# Designing a helical minibinder against a WXG100 family protein

The surface this binder covers is a long strip across the target's helices, lined with aromatic and aliphatic side chains, edged with charged ones and extending to the N-terminal loop. The target is a bacterial type VII secretion protein of the WXG100 family, and the binder is an 82-residue minibinder with two helices and a short tail.

Target: MAQAIVDPAELRRFANNLKKFNTELEERMTSLAAQLHSLSASWRDQEHKKFTEEFEDQMKAIARYVEITNEHAPFLMRKAERIEEYLQQR

Starting binder: SKREEDIKELIELMKEKQRQMVEFIEQLIDMLARMKKAEDKRMKKFLMRRLRERFRQMYKAFKKFIELIKAALKLLKDLDYS

Structure prediction before any mutation:
């Protein structure tokens, strides 16, 4: 009975894509935060305060996701190994 | 197989959302640079409102990206090769 087979090389590329993106996202969000903070010295109205609060809340969500997603890369690598082992046993 | 094709499609959709997020972030950085140079109060308020809208667009793309990852991982977890 045939089971669905996902190409293990494709899973490894996916894992690497996630790791690379998480690093890039963290770097870009850090740069954005620094630039927003540079505005706070001269921009202190209510609109800036509202945006800063919204930005900080959403940054926390993104940071938590990056932490969780970093745990997914090892899962993808192990799944690729299982598929290779399965194919060798057939 | 259908399952394999679904996983590939989800991965491609995720890559699209990754690209959108990077593009939105680049636009936000550019908008902040323009705001630093703005001296007119009306221009500053206009730029801030646009900045907030663009950031919400980026965050929407992020939430979709999370949704796509969760769907792909669920399909992969259902595949048992042990």
């Amino acid at each position: 009975m045939a089971q669905a087979i996902v190409d293990p090389a494709e899973l490894r590329r996916f894992a690497n894509n996630l790791k690379k993106f998480n690093t890039e996202l963290e770097e870009r969000m850090t740069s954005l935060a620094a630039q927003l903070h540079s505005l706070s010295a001269s921009w202190r109205d209510q609109e800036h305060k509202k945006f800063t609060e919204e930005f900080e809340d959403q940054m926390k969500a993104i940071a938590r996701y990056v932490e969780i997603t970093n745990e997914h890369a090892p899962f993808l690598m192990r799944k690729a190994e299982r598929i290779e082992e399965y194919l060798q046993q057939r | 197989s259908k399952r394999e094709e679904d996983i590939k499609e989800l991965i491609e959709l995720m890559k699209e959302k990754q690209r959108q997020m990077v593009e939105f972030i680049e636009q936000l950085i550019d908008m902040l640079a323009r705001m630093k140079k703005a001296e007119d109060k009306r221009m500053k308020k206009f730029l801030m409102r646009r900045l907030r809208e663009r950031f919400r667009q980026m965050y929407k793309a992020f939430k979709k990206f999370i949704e796509l990852i969760k769907a792909a991982l669920k399909l992969l977890k259902d595949l048992d090769y042990s």

All structures and outcomes here come from computer prediction, not experiment. Each variant is made from, and compared with, the best design so far, and every substitution is in the binder.

## Met48 to Tyr, Arg52 to Leu, Leu73 to Tyr, Tyr81 to Lys

The result is a large predicted loss. In the tail, Tyr81 lies against target Gln3, Ile5, Lys79, Arg82, Ile83 and Tyr86, whereas lysine finds no steady partner. On the second helix, Leu52 gives up a salt bridge to target Glu47, and both new tyrosines reach fewer residues than their predecessors. Any of these could contribute.

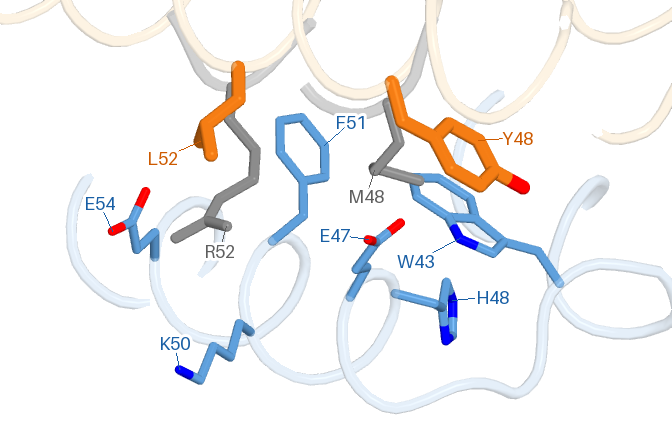
Met48 to Tyr and Arg52 to Leu near target Trp43, Glu47 and Phe51, with old side chains gray, new ones orange and target residues blue. Only one of the repeated predictions is pictured each time, with dashes for its possible hydrogen bonds; only those that persist from model to model count as bonds in the text.

## Glu4 to Val, Phe62 to Tyr, Ile66 to Phe, Tyr81 to Met

This variant is predicted to destabilize the complex. The first three substitutions each add contacts, but Met81 loses all of the tyrosine's, including a hydrogen bond to the backbone of target Ala4. Hydrophobicity alone seems insufficient there.

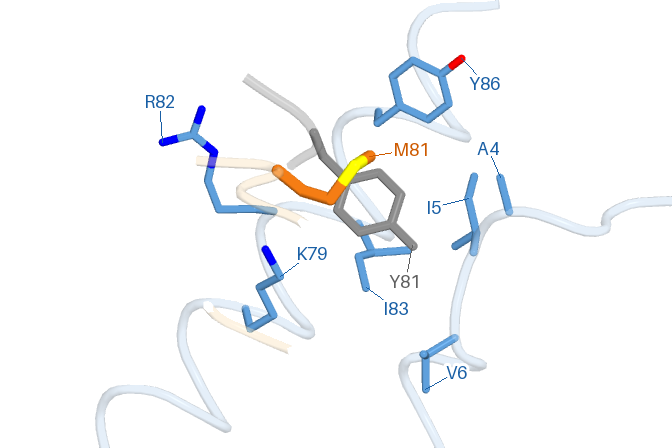
Tyr81 to Met, with target Ile5, Lys79, Ile83 and Tyr86.

## Glu4 to Val, Leu32 to Met

This pair gives a predicted gain and becomes the best design so far. Met32, on the first helix, keeps target Gln35 and Leu36 and adds the target's Leu32, plausibly through its longer reach. Val4 trades target Ile5 for Ala4, and the binder's Tyr81 gains a backbone hydrogen bond with target Val6. Neither substitution is tested alone.

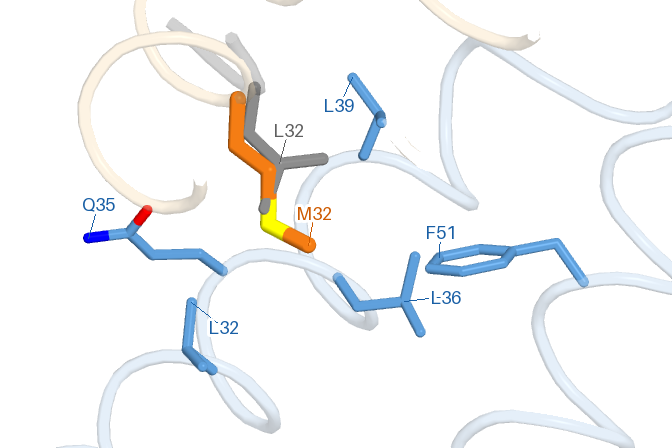
Leu32 to Met, with target Leu32, Gln35 and Leu36.

## Met21 to Leu, Leu51 to Met

A predicted loss follows. Met21 spans target Phe21 and Leu25, while the shorter leucine reaches only Phe21. Position 51 contacts target Phe51 either way, so position 21 is the likelier cause.

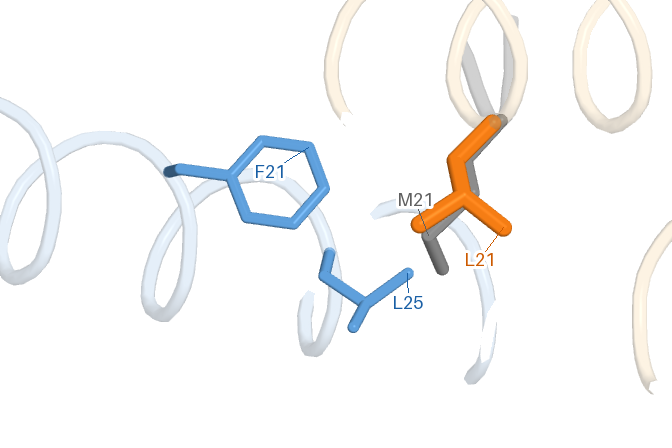
Met21 to Leu, with target Phe21 and Leu25.

## Ile29 to Leu, Tyr59 to Leu, Leu76 to Phe, Tyr81 to His

The complex is predicted to be destabilized. Leu29 and Phe76 touch more of the target, but Phe76 loses a backbone hydrogen bond to target Lys79, and Leu59 lets go of target Ala61 and Ile62. His81 makes no lasting contact, suggesting that a smaller ring cannot replace the tyrosine.

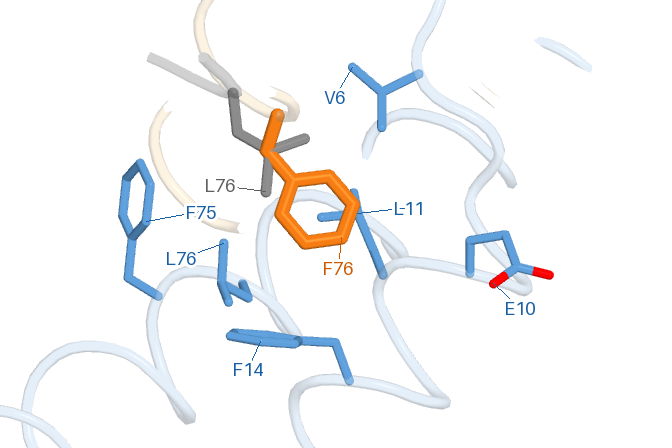
Leu76 to Phe, with target Val6, Leu11 and Phe14.

## Met32 to Glu, Phe62 to Met, Ile66 to Arg, Ser82 to Asn

The prediction is essentially unchanged, and the Val4/Met32 design stays. Glu32 touches the same target residues as methionine, perhaps because it is similarly long. Met62 and Arg66 both remain against target Tyr65, and Asn82 only grazes target Arg82.

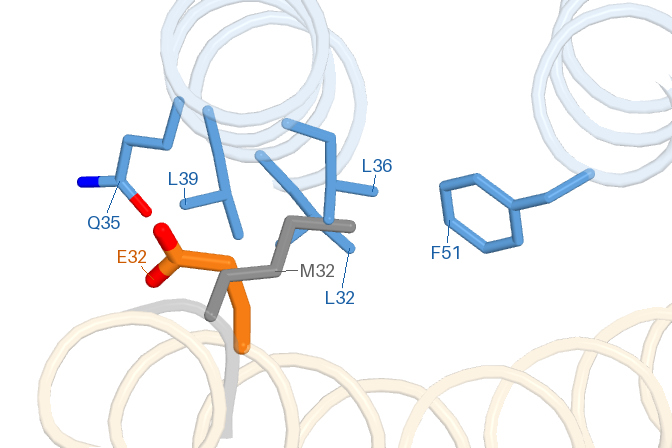
Met32 to Glu, with target Leu32, Gln35 and Leu36.

## Phe55 to Leu, Leu79 to Asp

Neither a gain nor a loss is predicted, so the pair is not kept. Leu55 preserves contact with target Phe51, Phe55 and Gln58, suggesting that the ring is dispensable. Asp79 forms a salt bridge with target Lys79, while the binder's Tyr81 loses its hydrogen bonds to the target backbone. These may cancel.

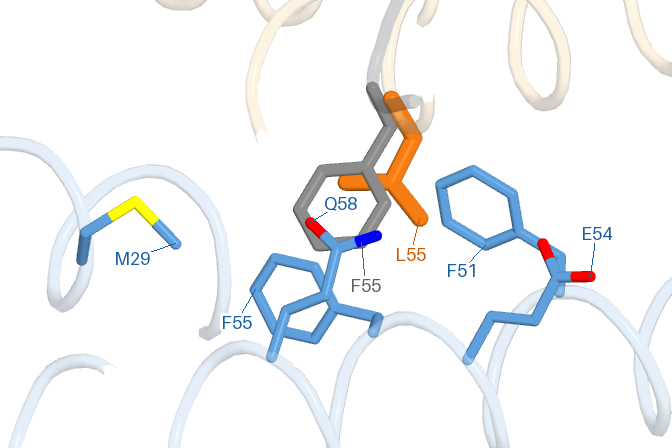
Phe55 to Leu, with target Phe51, Glu54, Phe55 and Gln58.

## Gln18 to Glu, Glu26 to Lys, Leu28 to Phe, Lys44 to Gln

These are predicted to destabilize the complex greatly. Glu18 loses the hydrogen bond to target Asn17, and Lys26 puts a positive charge where a salt bridge to target Arg28 was. Those losses probably outweigh Phe28's added contact with target Phe51. Gln44 stays against target Trp43.

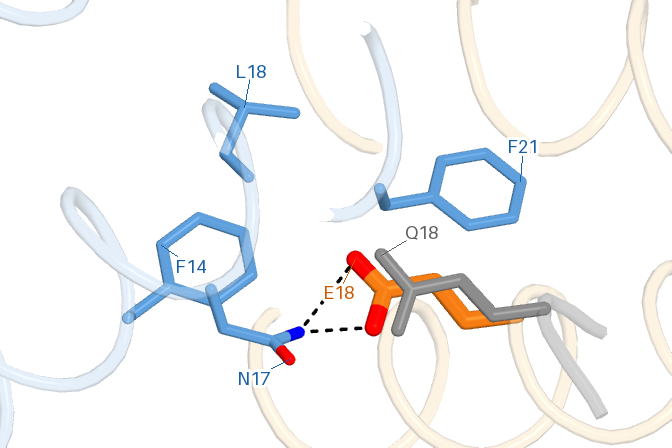
Gln18 to Glu, with target Asn17 and Phe21.

## Lys44 to Arg, Arg56 to Glu, Met58 to Thr, Ile66 to Leu

This set brings a predicted loss. Arg44 and Leu66 keep their partners, so the other two are likelier causes. Glu56 breaks a salt bridge by matching the charge of target Glu54, and the short Thr58 no longer reaches target Met29.

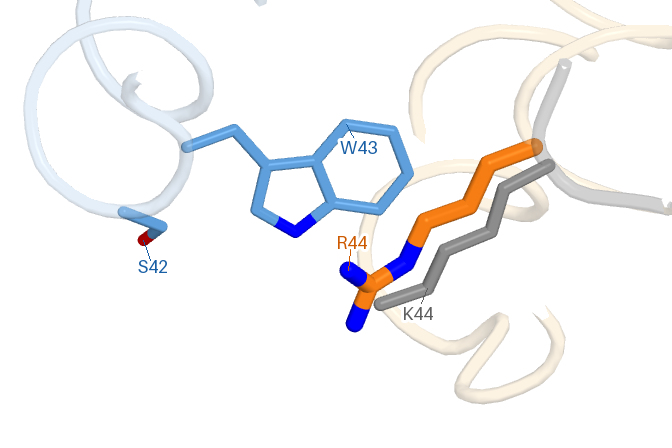
Lys44 to Arg, with target Ser42 and Trp43.

## Ile11 to Val, Met14 to Ser, Gln18 to Leu, Lys44 to Leu

Here the predicted loss is large. Small, polar Ser14 abandons the methionine's hydrophobic contacts with target Phe14 and Leu18. The binder's Leu18 cannot hydrogen bond to target Asn17, and Leu44 leaves target Trp43. Val11 holds on to target Phe14.

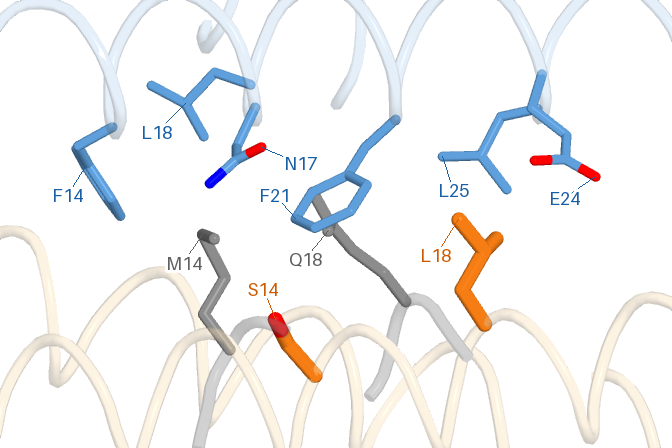
Gln18 to Leu and Met14 to Ser, with target Phe14, Asn17, Leu18 and Phe21.

## Ile7 to Met, Arg52 to His, Phe55 to Ile, Leu79 to Glu

The variant is predicted to destabilize the complex. His52 replaces the salt bridge to target Glu47 with hydrogen bonds, Ile55 loses target Phe55, and Glu79 loses the backbone hydrogen bond to target Lys79. Met7 newly reaches target Phe14. With changes this mixed, the contacts identify no single cause.

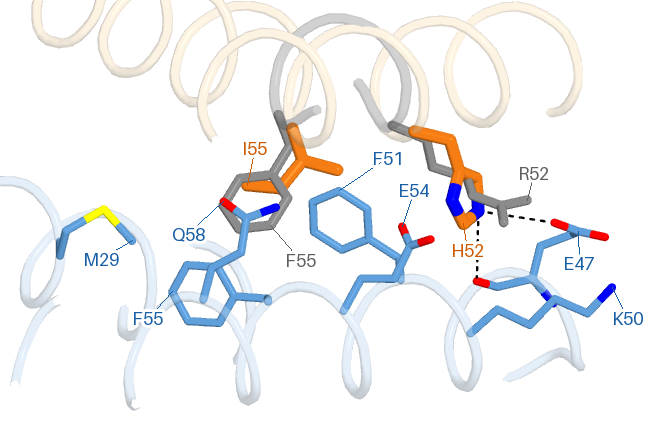
Arg52 to His and Phe55 to Ile, with target Glu47, Phe51, Glu54 and Gln58.

## Ile25 to Val, Met35 to Ile

Together these produce a predicted loss. Val25 keeps target Arg28 but loses Met29 and Leu32, while Ile35 keeps target Leu39 but loses Trp43. Both side chains stay hydrophobic, so the problem appears to be reach.

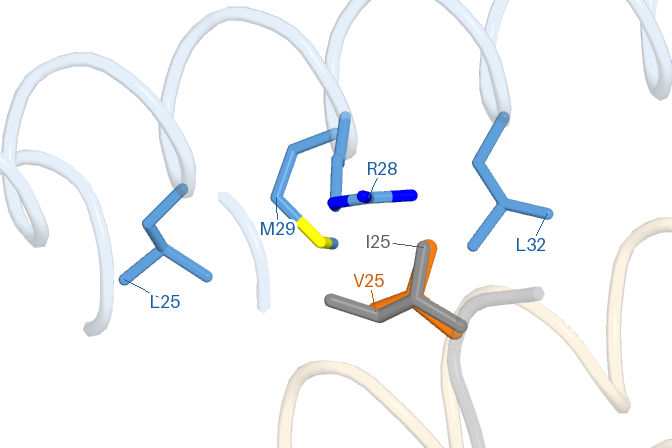
Ile25 to Val, with target Arg28, Met29 and Leu32.

## Ile11 to Trp, Lys15 to Ser, Gln18 to Leu, Asp80 to Thr

A large loss is predicted, even though Trp11 spreads across target Phe14, Asn17 and Phe21. Leu18 again lacks the hydrogen bond to target Asn17, and Thr80 trades a backbone hydrogen bond with target Gln3 for one to Lys79. Position 15 is marginal before and after.

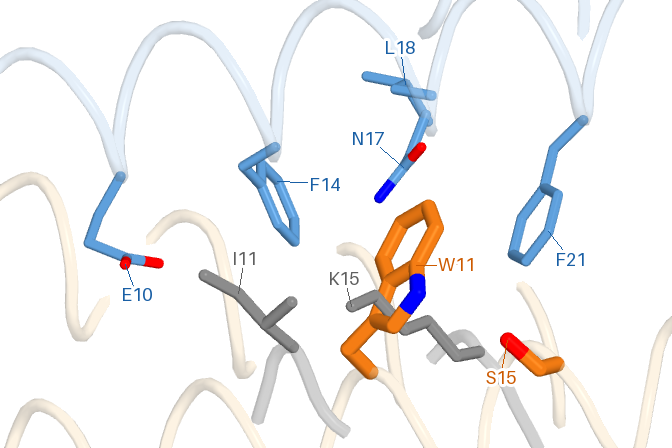
Ile11 to Trp and Lys15 to Ser, with target Phe14, Asn17 and Phe21.

## Ile25 to Thr, Met32 to Asp

This pair is predicted to destabilize the complex severely. Thr25, like valine, retains only target Arg28. Asp32 merely brushes target Gln35, Leu36 and Leu39. Since a variant with glutamate there was neutral, charge alone is an unlikely explanation, and aspartate may simply be too short.

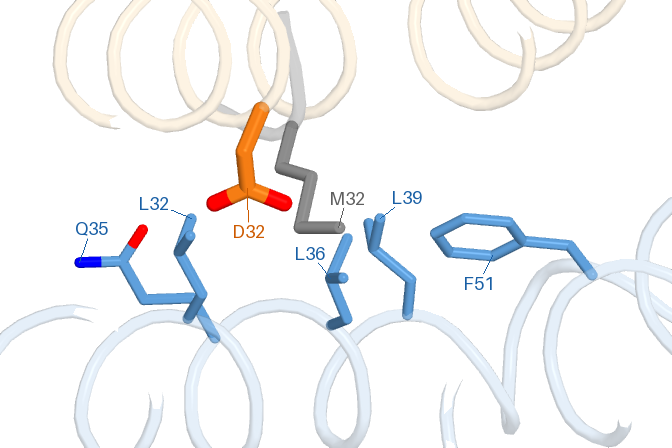
Met32 to Asp, with target Leu32, Gln35, Leu36 and Leu39.

## Ser1 to Trp, Lys44 to Met

The outcome is a predicted loss. Trp1 picks up target Met1 and Met44 stays against target Trp43, so the local contacts do not explain it. Elsewhere, contacts with target Phe14, His48 and Leu76 disappear.

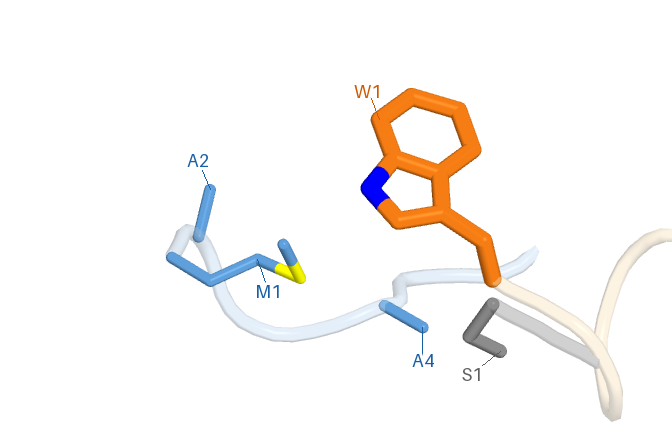
Ser1 to Trp, with target Met1, Ala2 and Ala4.

## Ile11 to Leu, Gln18 to Leu, Glu26 to Arg, Leu73 to Met

This combination also gives a predicted loss. Position 11 adds target Leu11, and Met73 keeps target His72, Phe75 and Leu76. However, Leu18 and Arg26 forfeit the hydrogen bond to target Asn17 and the salt bridge to target Arg28, again suggesting that these polar links matter.

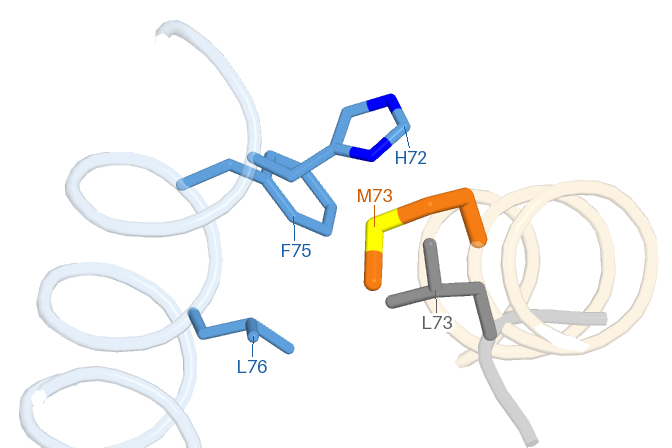
Leu73 to Met, with target His72, Phe75 and Leu76.

## Met48 to Val, Ile66 to Val

No real change is predicted, and the pair is not carried forward. Val48 keeps target Trp43 but loses His48 and Phe51, while Val66 still meets target Tyr65. The binder's Leu51 now reaches target Trp43, which may compensate.

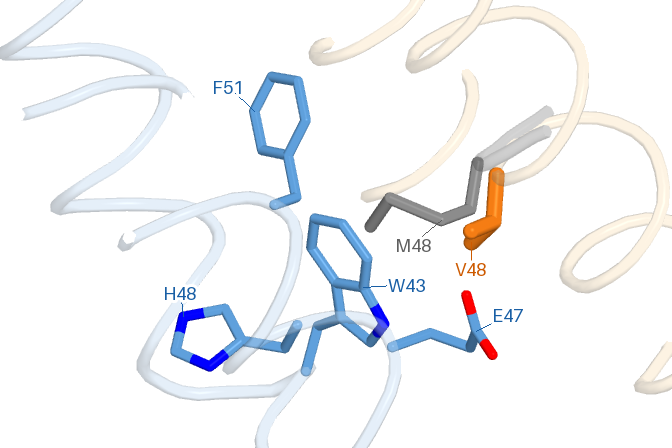
Met48 to Val, with target Trp43, His48 and Phe51.

## Ile11 to Met, Phe55 to Val, Tyr59 to Lys, Phe65 to Gly

This variant is predicted to stabilize the complex, and all four substitutions are kept. Lys59 exchanges the tyrosine's packing for a salt bridge to target Asp57. Met11 adds target Glu10, and Val55 keeps target Phe51 and Gln58. Gly65 gives up target Leu18 and Phe21, but the binder's Met14 and Met21 now meet target Tyr65, possibly using the vacated space. No single substitution can be credited.

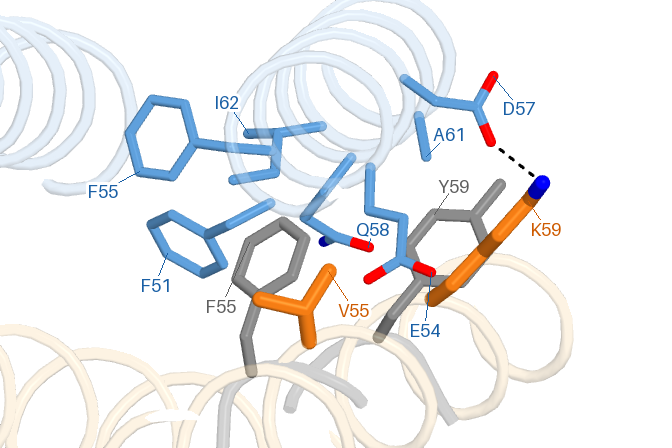
Phe55 to Val and Tyr59 to Lys, with target Phe51, Asp57 and Gln58.

## What this target wants from a binder

The best design overall carries Val4, Met11, Met32, Val55, Lys59 and Gly65. It shows a predicted gain over the start, with a confidently modelled interface.

Final binder: SKRVEDIKELMELMKEKQRQMVEFIEQLIDMMARMKKAEDKRMKKFLMRRLRERVRQMKKAFKKGIELIKAALKLLKDLDYS

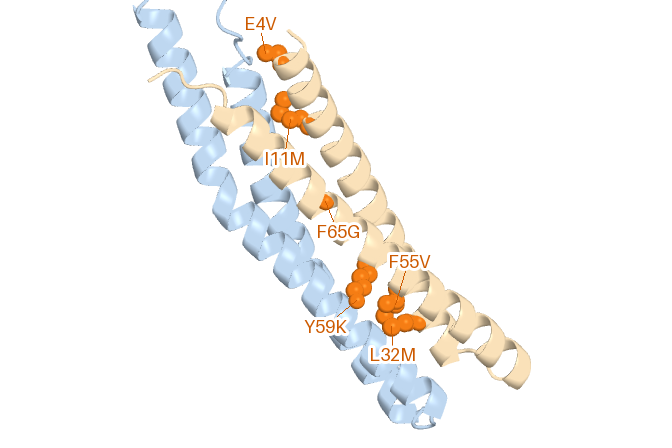
The final complex, with the target pale blue, the binder pale orange and side chains that differ from the start as orange spheres.

The predictions favor hydrophobic side chains with enough reach along the first helix: Met14 and Met21 against target Phe14 and Phe21, Ile25 against target Leu32, Met32 against target Leu36, and Met35 against target Trp43. On the second helix, Phe62 and Leu73 cover the patches around target Tyr65 and Phe75. In the tail, Tyr81 bridges the target's N-terminal loop and C-terminal helix, which no tested replacement does.

Along the edges, they favor complementary polar groups: Gln18 for target Asn17, Glu26 for target Arg28, and positive side chains at 52, 56 and 59 for target Glu47, Glu54 and Asp57. Binder positions 48, 55, 65 and 66 can accept smaller residues, at least in the combinations tried.

The predictions argue against reversing the charge at binder position 26 or 56, replacing Gln18 or Tyr81, and shortening the side chains at 14, 21, 25, 32 or 35. Because substitutions always come in groups, each of these preferences is an inference.